Scientist: The target is a CobW/HypB/UreG nucleotide-binding domain-containing protein from Betaproteobacteria, possibly just one domain of it.

Target sequence: MDIILLSGSPSSGKTTTINAVYDDLISKGAIVVQSKVQLGGNAADFECIVKYNGKLVAMYSMGDYLIHCCFAAVRYASCDKLILAYNNKFKQDLAAVVASCKNHIVVTKSPGNPTTSNQKDATTIVSKI

Starting minibinder: MKEFTEEDEKEFVEMLKKDSSDDEIKEFMKPFFEKYKQKHFGYILYAYNESLEAIKERHPNNKEMQEKKKNEGIEVFVNHTKYLLEQ

The two are predicted to dock like this:
Amino acid sequence: MDIILLSGSPSSGKTTTINAVYDDLISKGAIVVQSKVQLGGNAADFECIVKYNGKLVAMYSMGDYLIHCCFAAVRYASCDKLILAYNNKFKQDLAAVVASCKNHIVVTKSPGNPTTSNQKDATTIVSKI
Amino acid sequence: MKEFTEEDEKEFVEMLKKDSSDDEIKEFMKPFFEKYKQKHFGYILYAYNESLEAIKERHPNNKEMQEKKKNEGIEVFVNHTKYLLEQ
Repeated sequence: MDIILLSGSPSSGKTTTINAVYDDLISKGAIVVQSKVQLGGNAADFECIVKYNGKLVAMYSMGDYLIHCCFAAVRYASCDKLILAYNNKFKQDLAAVVASCKNHIVVTKSPGNPTTSNQKDATTIVSKI
Repeated sequence: MKEFTEEDEKEFVEMLKKDSSDDEIKEFMKPFFEKYKQKHFGYILYAYNESLEAIKERHPNNKEMQEKKKNEGIEVFVNHTKYLLEQ
């Protein structure tokens, strides 16, 4: 499995960005394999699986705790790609999240206007699938 | 707490390959974790079990692929477990 980590601080727009990735993949003809399921108390946080360009792509938007990142990596190990929200305070713990993945890419959350920066980062993530 | 050795890791892997029950796996791992970490291990074990069900759904008539994907999932689960032990 390959992991694409969206790295950023809390409230930097990681959840909104991953929702934009989902919407973009659906608009490009991705097939829902596992419907969005809400994570925790935030209605916008979700997990899902889509099929896109012959690949199983999992998404997990709740990355504020290291244990959630590890859960997602274990739960979705059978997928081809995992798009994972990742708190940048866990930099020294990256090896734990990517311990058995084939490859990983870190996409750093862009600063600035949320509408523009979140869409830019979503486009970057989709280009790396 | 007991030290988790390479021999303990081999036994843990064999339990997973044999589809040992969650209770057997938790009891085996219990002496290696502080009490509060046992909940965290149970959470990752649940994630592992969910990954196994997904493999069966994706490859319902392909036992070779199920076994390959299961072995990959075991490696992931074992590495995350070792990280939890080191914290």

How does the binder sit?

Colleague: Its only steady contact comes from His80, in helix 4, which rests against Cys70 and Val74 on a target helix. All structures and binding outcomes here are computed by a model, not measured.

Scientist: Would you expect Glu75→Gln + His80→Asp to loosen this binder's hold?

Colleague: Yes, the predicted hold loosens greatly, with no reliable pose. Both changes are in helix 4, where Glu75 had no steady contact. Aspartate puts a charge where histidine met the target's nonpolar Cys70 and Val74, plausibly a poor match. The starting design remains the current lead.

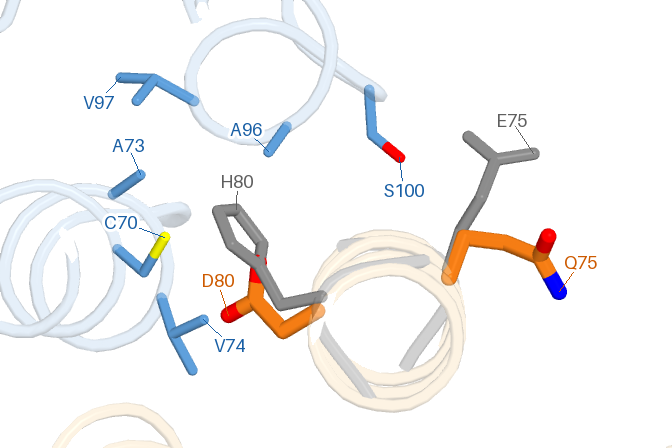
His80→Asp and Glu75→Gln near target Cys70, Val74 and Ser100, with old side chains gray, new ones orange and target residues blue. These views use one predicted model apiece and draw its polar contacts as dashes; the discussion ignores those that don't recur across predictions.

Scientist: Should I expect Ala54→Gln + Gly73→Ala + Val76→Pro to leave binding intact, or change it?

Colleague: Change it, for the worse, in the prediction, and the pose is uncertain. Ala54 in helix 3 and Gly73 and Val76 in helix 4 had no steady contacts to lose. Proline lacks the backbone hydrogen a helix needs, so it may distort helix 4.

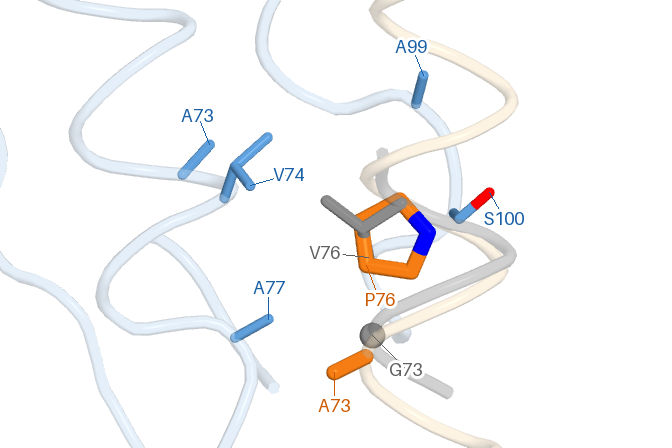
Val76→Pro and Gly73→Ala near target Ala73, Val74 and Ala77.

Scientist: Will Lys69→Gln + Gly73→Arg + Glu75→Gly let the binder engage more strongly?

Colleague: No, far less strongly by the model, which cannot place the binder confidently. None of these helix 4 residues held the target steadily, so contacts don't explain it. Arginine's bulk or glycine's flexibility might contribute.

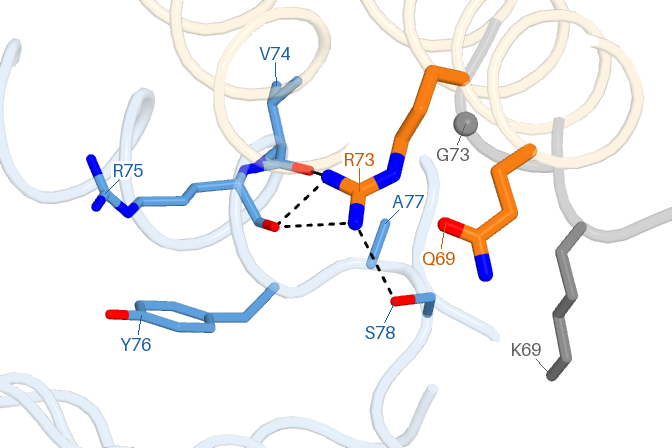
Gly73→Arg and Lys69→Gln near target Arg75, Ala77 and Ser78.

Scientist: Characterise the predicted outcome of Tyr43→Arg + Glu50→Phe + Tyr83→Gln.

Colleague: Severely impaired binding, with no trustworthy pose. Positions 43 and 50 are in helix 3 and position 83 in helix 4. None had a steady contact, so the cause is unclear.

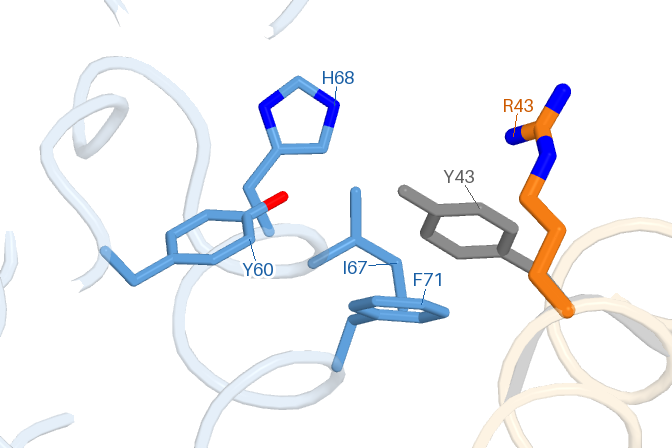
Tyr43→Arg near target Ile67, His68 and Phe71.

Scientist: Would you expect Ser20→Ala + Val76→Pro to loosen the hold?

Colleague: Yes, the computed hold is much looser and the pose unresolved. Neither Ser20, in a loop, nor Val76 steadily touched the target. Proline's second appearance in a setback adds to the suspicion that it disturbs helix 4. The starting design still leads.

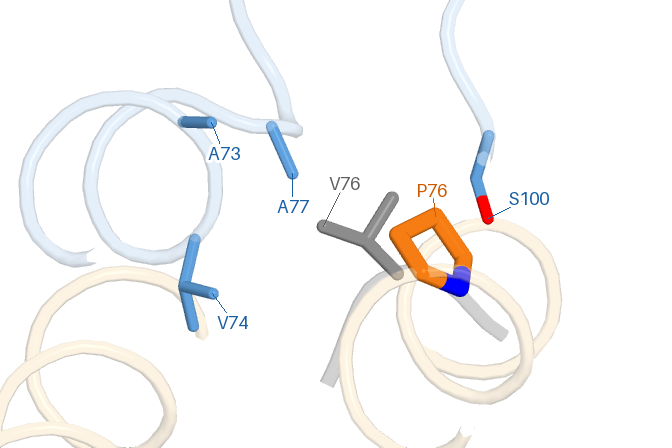
Val76→Pro near target Ala73, Val74, Ala77 and Ser100.

Scientist: Should Tyr46→Asp + Glu75→Phe + His80→Val leave binding intact, or change it?

Colleague: Change it, greatly for the better, as predicted. This becomes the current lead. Val80 keeps histidine's contacts with target Cys70 and Val74, and a compact, nonpolar side chain probably suits that patch. Phe75 now grazes target Ser100, while position 46, in helix 3, has no steady contact before or after. Helix 3 now lies along the target too, though no single change can claim the credit.

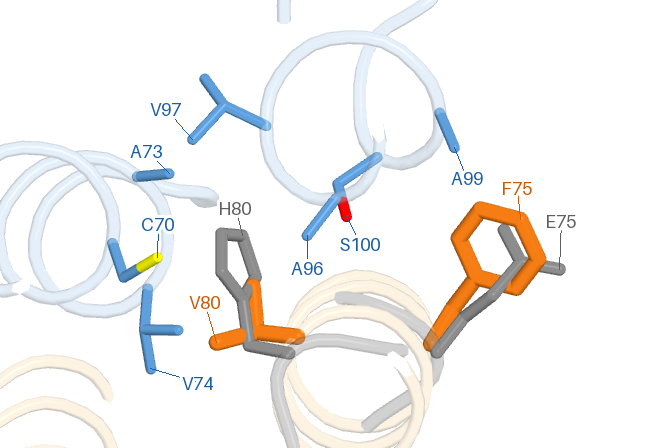
His80→Val and Glu75→Phe near target Cys70, Val74 and Ser100.

Scientist: Will Ser51→Met + Val80→Met + Gln87→Ser let it engage more strongly?

Colleague: No, predicted engagement is far weaker. The binder shifts, and position 51 in helix 3 leaves target Arg75 for Tyr65 and Ile67. Met80 keeps target Cys70 but trades Val74 for Ile67 and Phe71. Position 87, at the tail, stays out of contact. A new salt bridge from binder Glu57 to target Lys91 doesn't compensate. The long methionines may not fit the earlier arrangement.

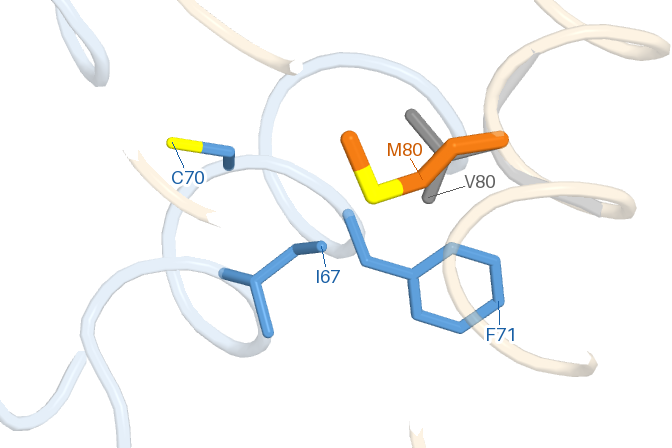
Val80→Met with target Ile67, Cys70 and Phe71.

Scientist: Characterise the modelled outcome of Ala47→Ile + Ile55→Val + Leu84→Phe.

Colleague: Impaired binding. In helix 3, Ile47 keeps alanine's contacts with target Phe71, Val74 and Arg75, while the shorter Val55 only skims target Ser78, which isoleucine sat against. Phe84 in helix 4 newly reaches target Ile67 and Phe71. The pose shifts, so the added bulk may displace the binder more than anchor it.

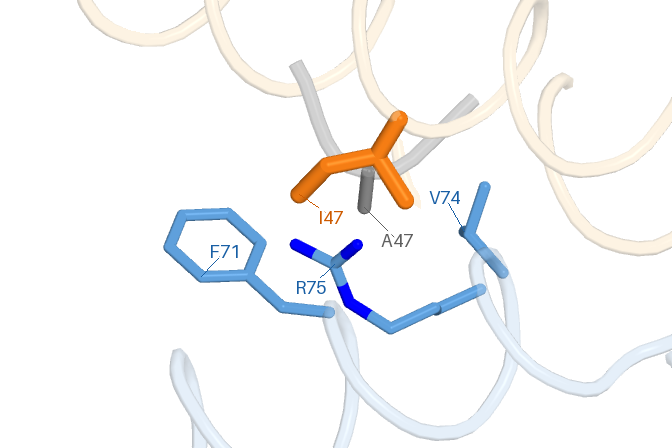
Ala47→Ile with target Phe71, Val74 and Arg75.

Scientist: Would you expect Arg58→Gly + Phe77→Gln to loosen the hold?

Colleague: Yes, the predicted hold loosens sharply. Arg58 in helix 3 lay against target Leu56 and hydrogen-bonded to Ser78. Glycine loses that bond and barely reaches Leu56. Gln77 in helix 4 still meets target Val74, but its polar amide probably suits it less than phenylalanine's ring. The binder moves, and its Val80 loses target Cys70.

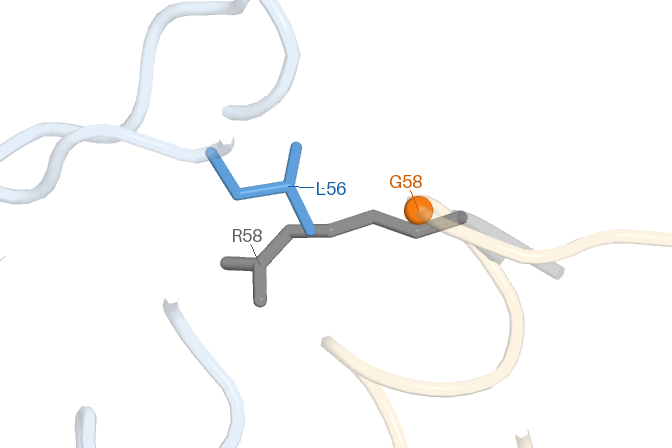
Arg58→Gly beside target Leu56.

Scientist: Should Tyr43→Lys + Ala47→Leu + Gly73→Gln leave binding intact, or change it?

Colleague: Change it, much for the worse, says the model, and no dependable pose emerges. Tyr43 lay against target Ile67, His68 and Phe71, Ala47 against Phe71, Val74 and Arg75, and Gly73 brushed target Ala77. Leucine or glutamine might crowd these close approaches, but the changes can't be separated.

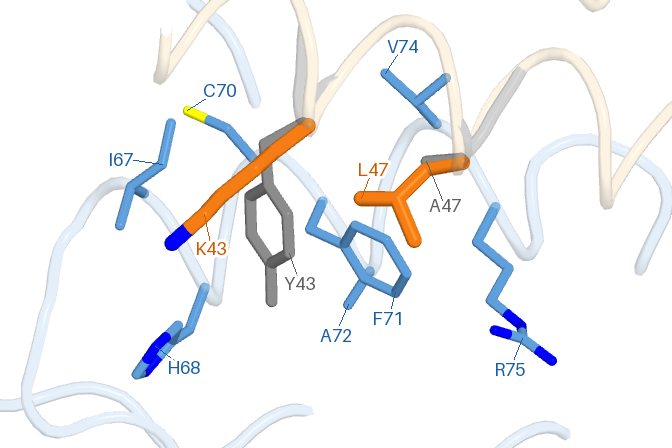
Ala47→Leu and Tyr43→Lys near target Ile67, Phe71, Val74 and Arg75.

Scientist: Will Glu50→Arg + Val80→Met let it engage more strongly?

Colleague: No, far less strongly in the prediction, with the placement uncertain. Glu50 formed a salt bridge with target Arg75, and arginine would bring like charges together. Methionine again replaces the compact valine at target Cys70 and Val74. Either could be responsible.

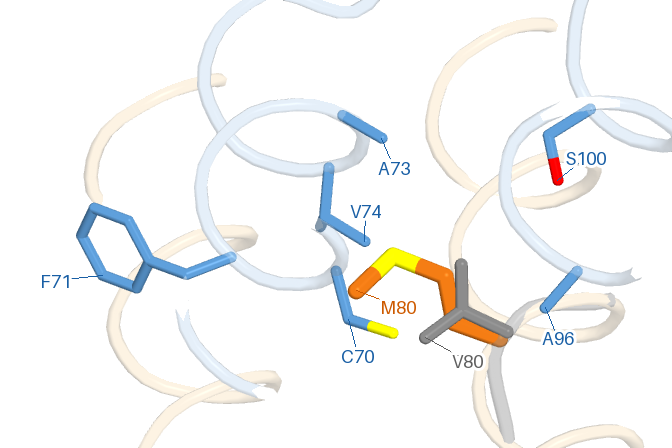
Val80→Met near target Cys70, Phe71 and Val74.

Scientist: Characterise the computed outcome of His40→Phe + Phe77→Met + Tyr83→Arg.

Colleague: Greatly impaired binding. The binder repositions, and position 40 in helix 3 leaves target Ile67 for Ala99 and Ser100. Position 77 loses target Val74 and just brushes Ile67. Tyr83 lay against target Leu66 and Ala96 and hydrogen-bonded to the backbone of Asp93, whereas Arg83 lands by Val74 and the like-charged Arg75. Binder Val80 loses its patch as well. The rings at 77 and 83 may help keep helix 4 seated.

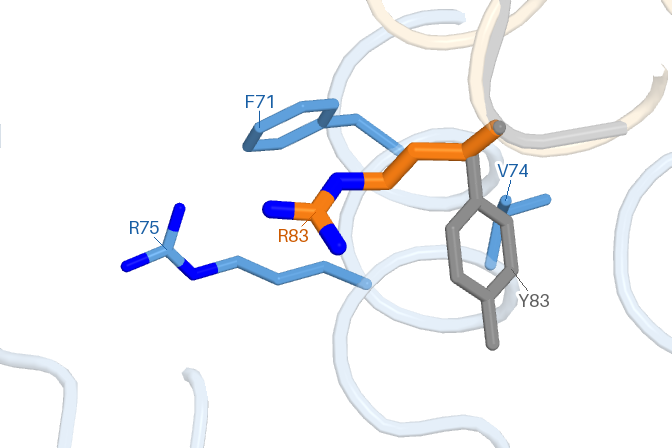
Tyr83→Arg with target Phe71, Val74 and Arg75.

Scientist: Would you expect His40→Tyr + Tyr43→Trp + Ala47→Asn to loosen the hold?

Colleague: No, the predicted hold is about the same, though the pose shifts. Tyr40 stays on target Ile67, while Trp43 keeps Phe71 but loses Ile67 and His68. Asn47 retains alanine's contacts and adds a hydrogen bond to target Arg75. Gains and losses may cancel, and the round six design still leads.

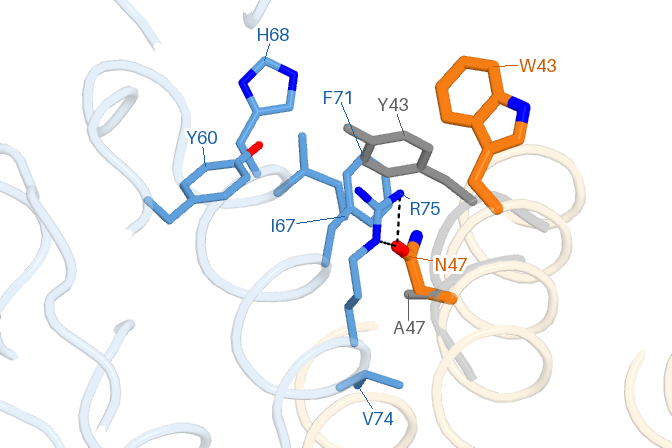
Ala47→Asn and Tyr43→Trp near target Ile67, Phe71, Val74 and Arg75.

Scientist: Should Tyr43→Glu + Ala47→Tyr + Ile55→Val leave binding intact, or change it?

Colleague: Leave it roughly intact, by the model, so the current lead stays. Glu43 keeps only target Phe71, Tyr47 meets Phe71 and Arg75 but not Val74, and Val55 skims Ser78. In the shifted pose, binder Lys69 gains a salt bridge with target Asp80. Position 43 apparently needs no ring, and size alone can't explain the results at 47.

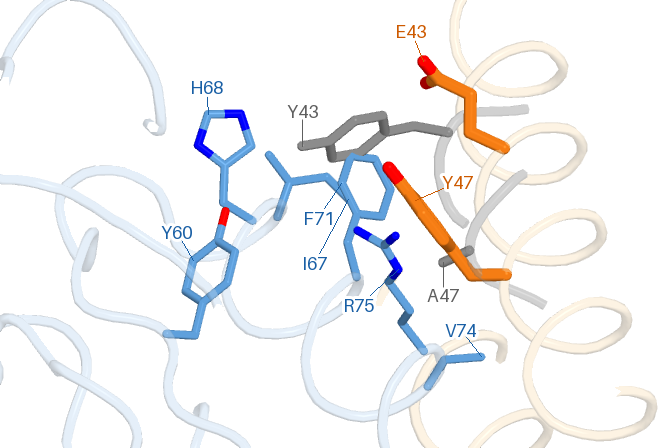
Ala47→Tyr and Tyr43→Glu near target Ile67, Phe71 and Arg75.

Scientist: Will Tyr43→Lys + Glu50→Met let it engage more strongly?

Colleague: Yes, more strongly as predicted, making this the current lead. Lys43 gives up tyrosine's contacts and only grazes target Phe71. Met50 loses the salt bridge but still lies against target Arg75, perhaps along its hydrocarbon stem. The benefit may come from helix 4, where Phe75 settles onto target Ser100, Val76 gains target Ala73, and Tyr83 forms a new hydrogen bond with target Asp93. Lys43 alone seems unlikely to explain round ten's loss.

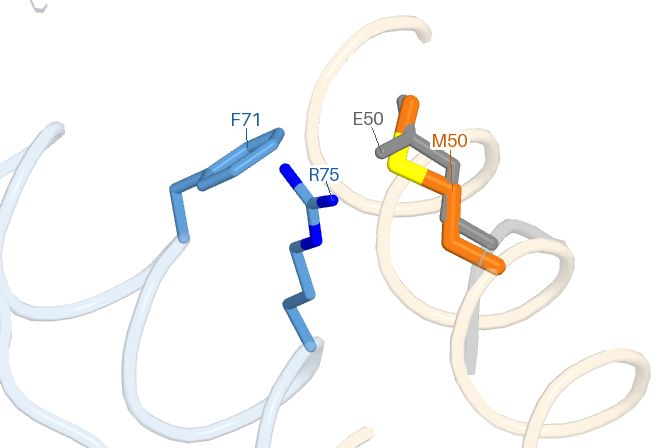
Glu50→Met with target Phe71 and Arg75.

Scientist: Characterise the predicted outcome of Met1→Leu + Val76→Pro + Tyr83→Phe.

Colleague: Impaired binding. Position 1, at the chain's start, makes no steady contact either way. Val76 nestled among target Ala73, Val74, Ala77 and Ser100, but proline keeps only Ala77, and neighbouring Phe75 loses Ser100. Phe83 preserves the packing on target Leu66, Cys70, Asp93 and Ala96 but lacks the hydroxyl to bond with Asp93. Either loss could matter.

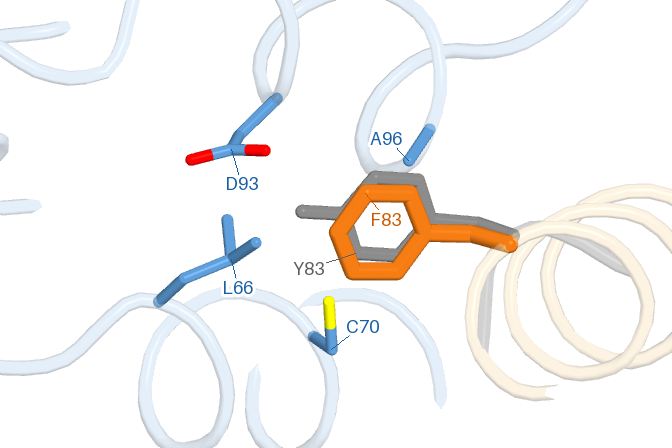
Tyr83→Phe with target Leu66, Cys70, Asp93 and Ala96.

Scientist: Which design comes out best overall?

Colleague: The one from round fifteen, carrying Tyr43→Lys + Tyr46→Asp + Glu50→Met + Glu75→Phe + His80→Val. It is predicted to bind far better than the start, with a confidently modelled interface.

Final sequence: MKEFTEEDEKEFVEMLKKDSSDDEIKEFMKPFFEKYKQKHFGKILDAYNMSLEAIKERHPNNKEMQEKKKNEGIFVFVNVTKYLLEQ

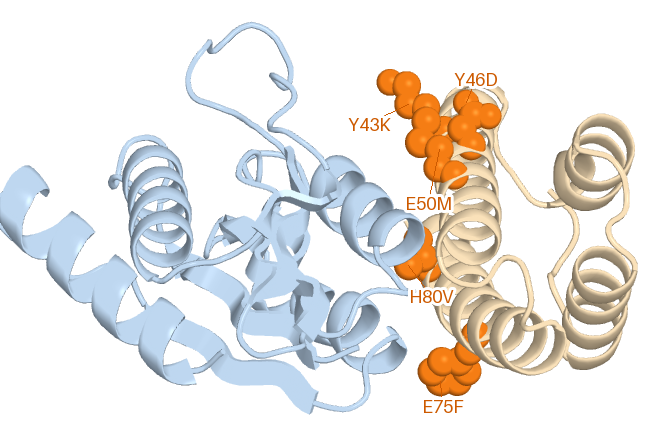
The final complex, with the target pale blue, the binder pale orange and side chains that differ from the start as orange spheres.

Scientist: So what does this target want from a binder?

Colleague: The predictions favor helices 3 and 4 covering the largely nonpolar target face around Ile67, Cys70, Phe71 and Val74. On helix 4, that means compact valines at 76 and 80, phenylalanines at 75 and 77, and Tyr83 to both pack and bond with target Asp93. Binder Asn79 adds a hydrogen bond to the backbone of target Ala99.

On helix 3, His40 meets target Ile67, and the nonpolar Ile44 and Ala47 cover Phe71 and Val74. Met50 and Ser51 lie against target Arg75, where a salt bridge appears unnecessary. Ile55 and Arg58 hold the edge at target Ser78. Position 43 accepts varied side chains, as does 47 in some combinations.

The predictions disfavor proline at 76, aspartate or methionine at 80, replacing Gly73, Phe77 or Tyr83, removing Arg58, and arginine facing target Arg75. Every change came in combination, so each of these preferences is an inference.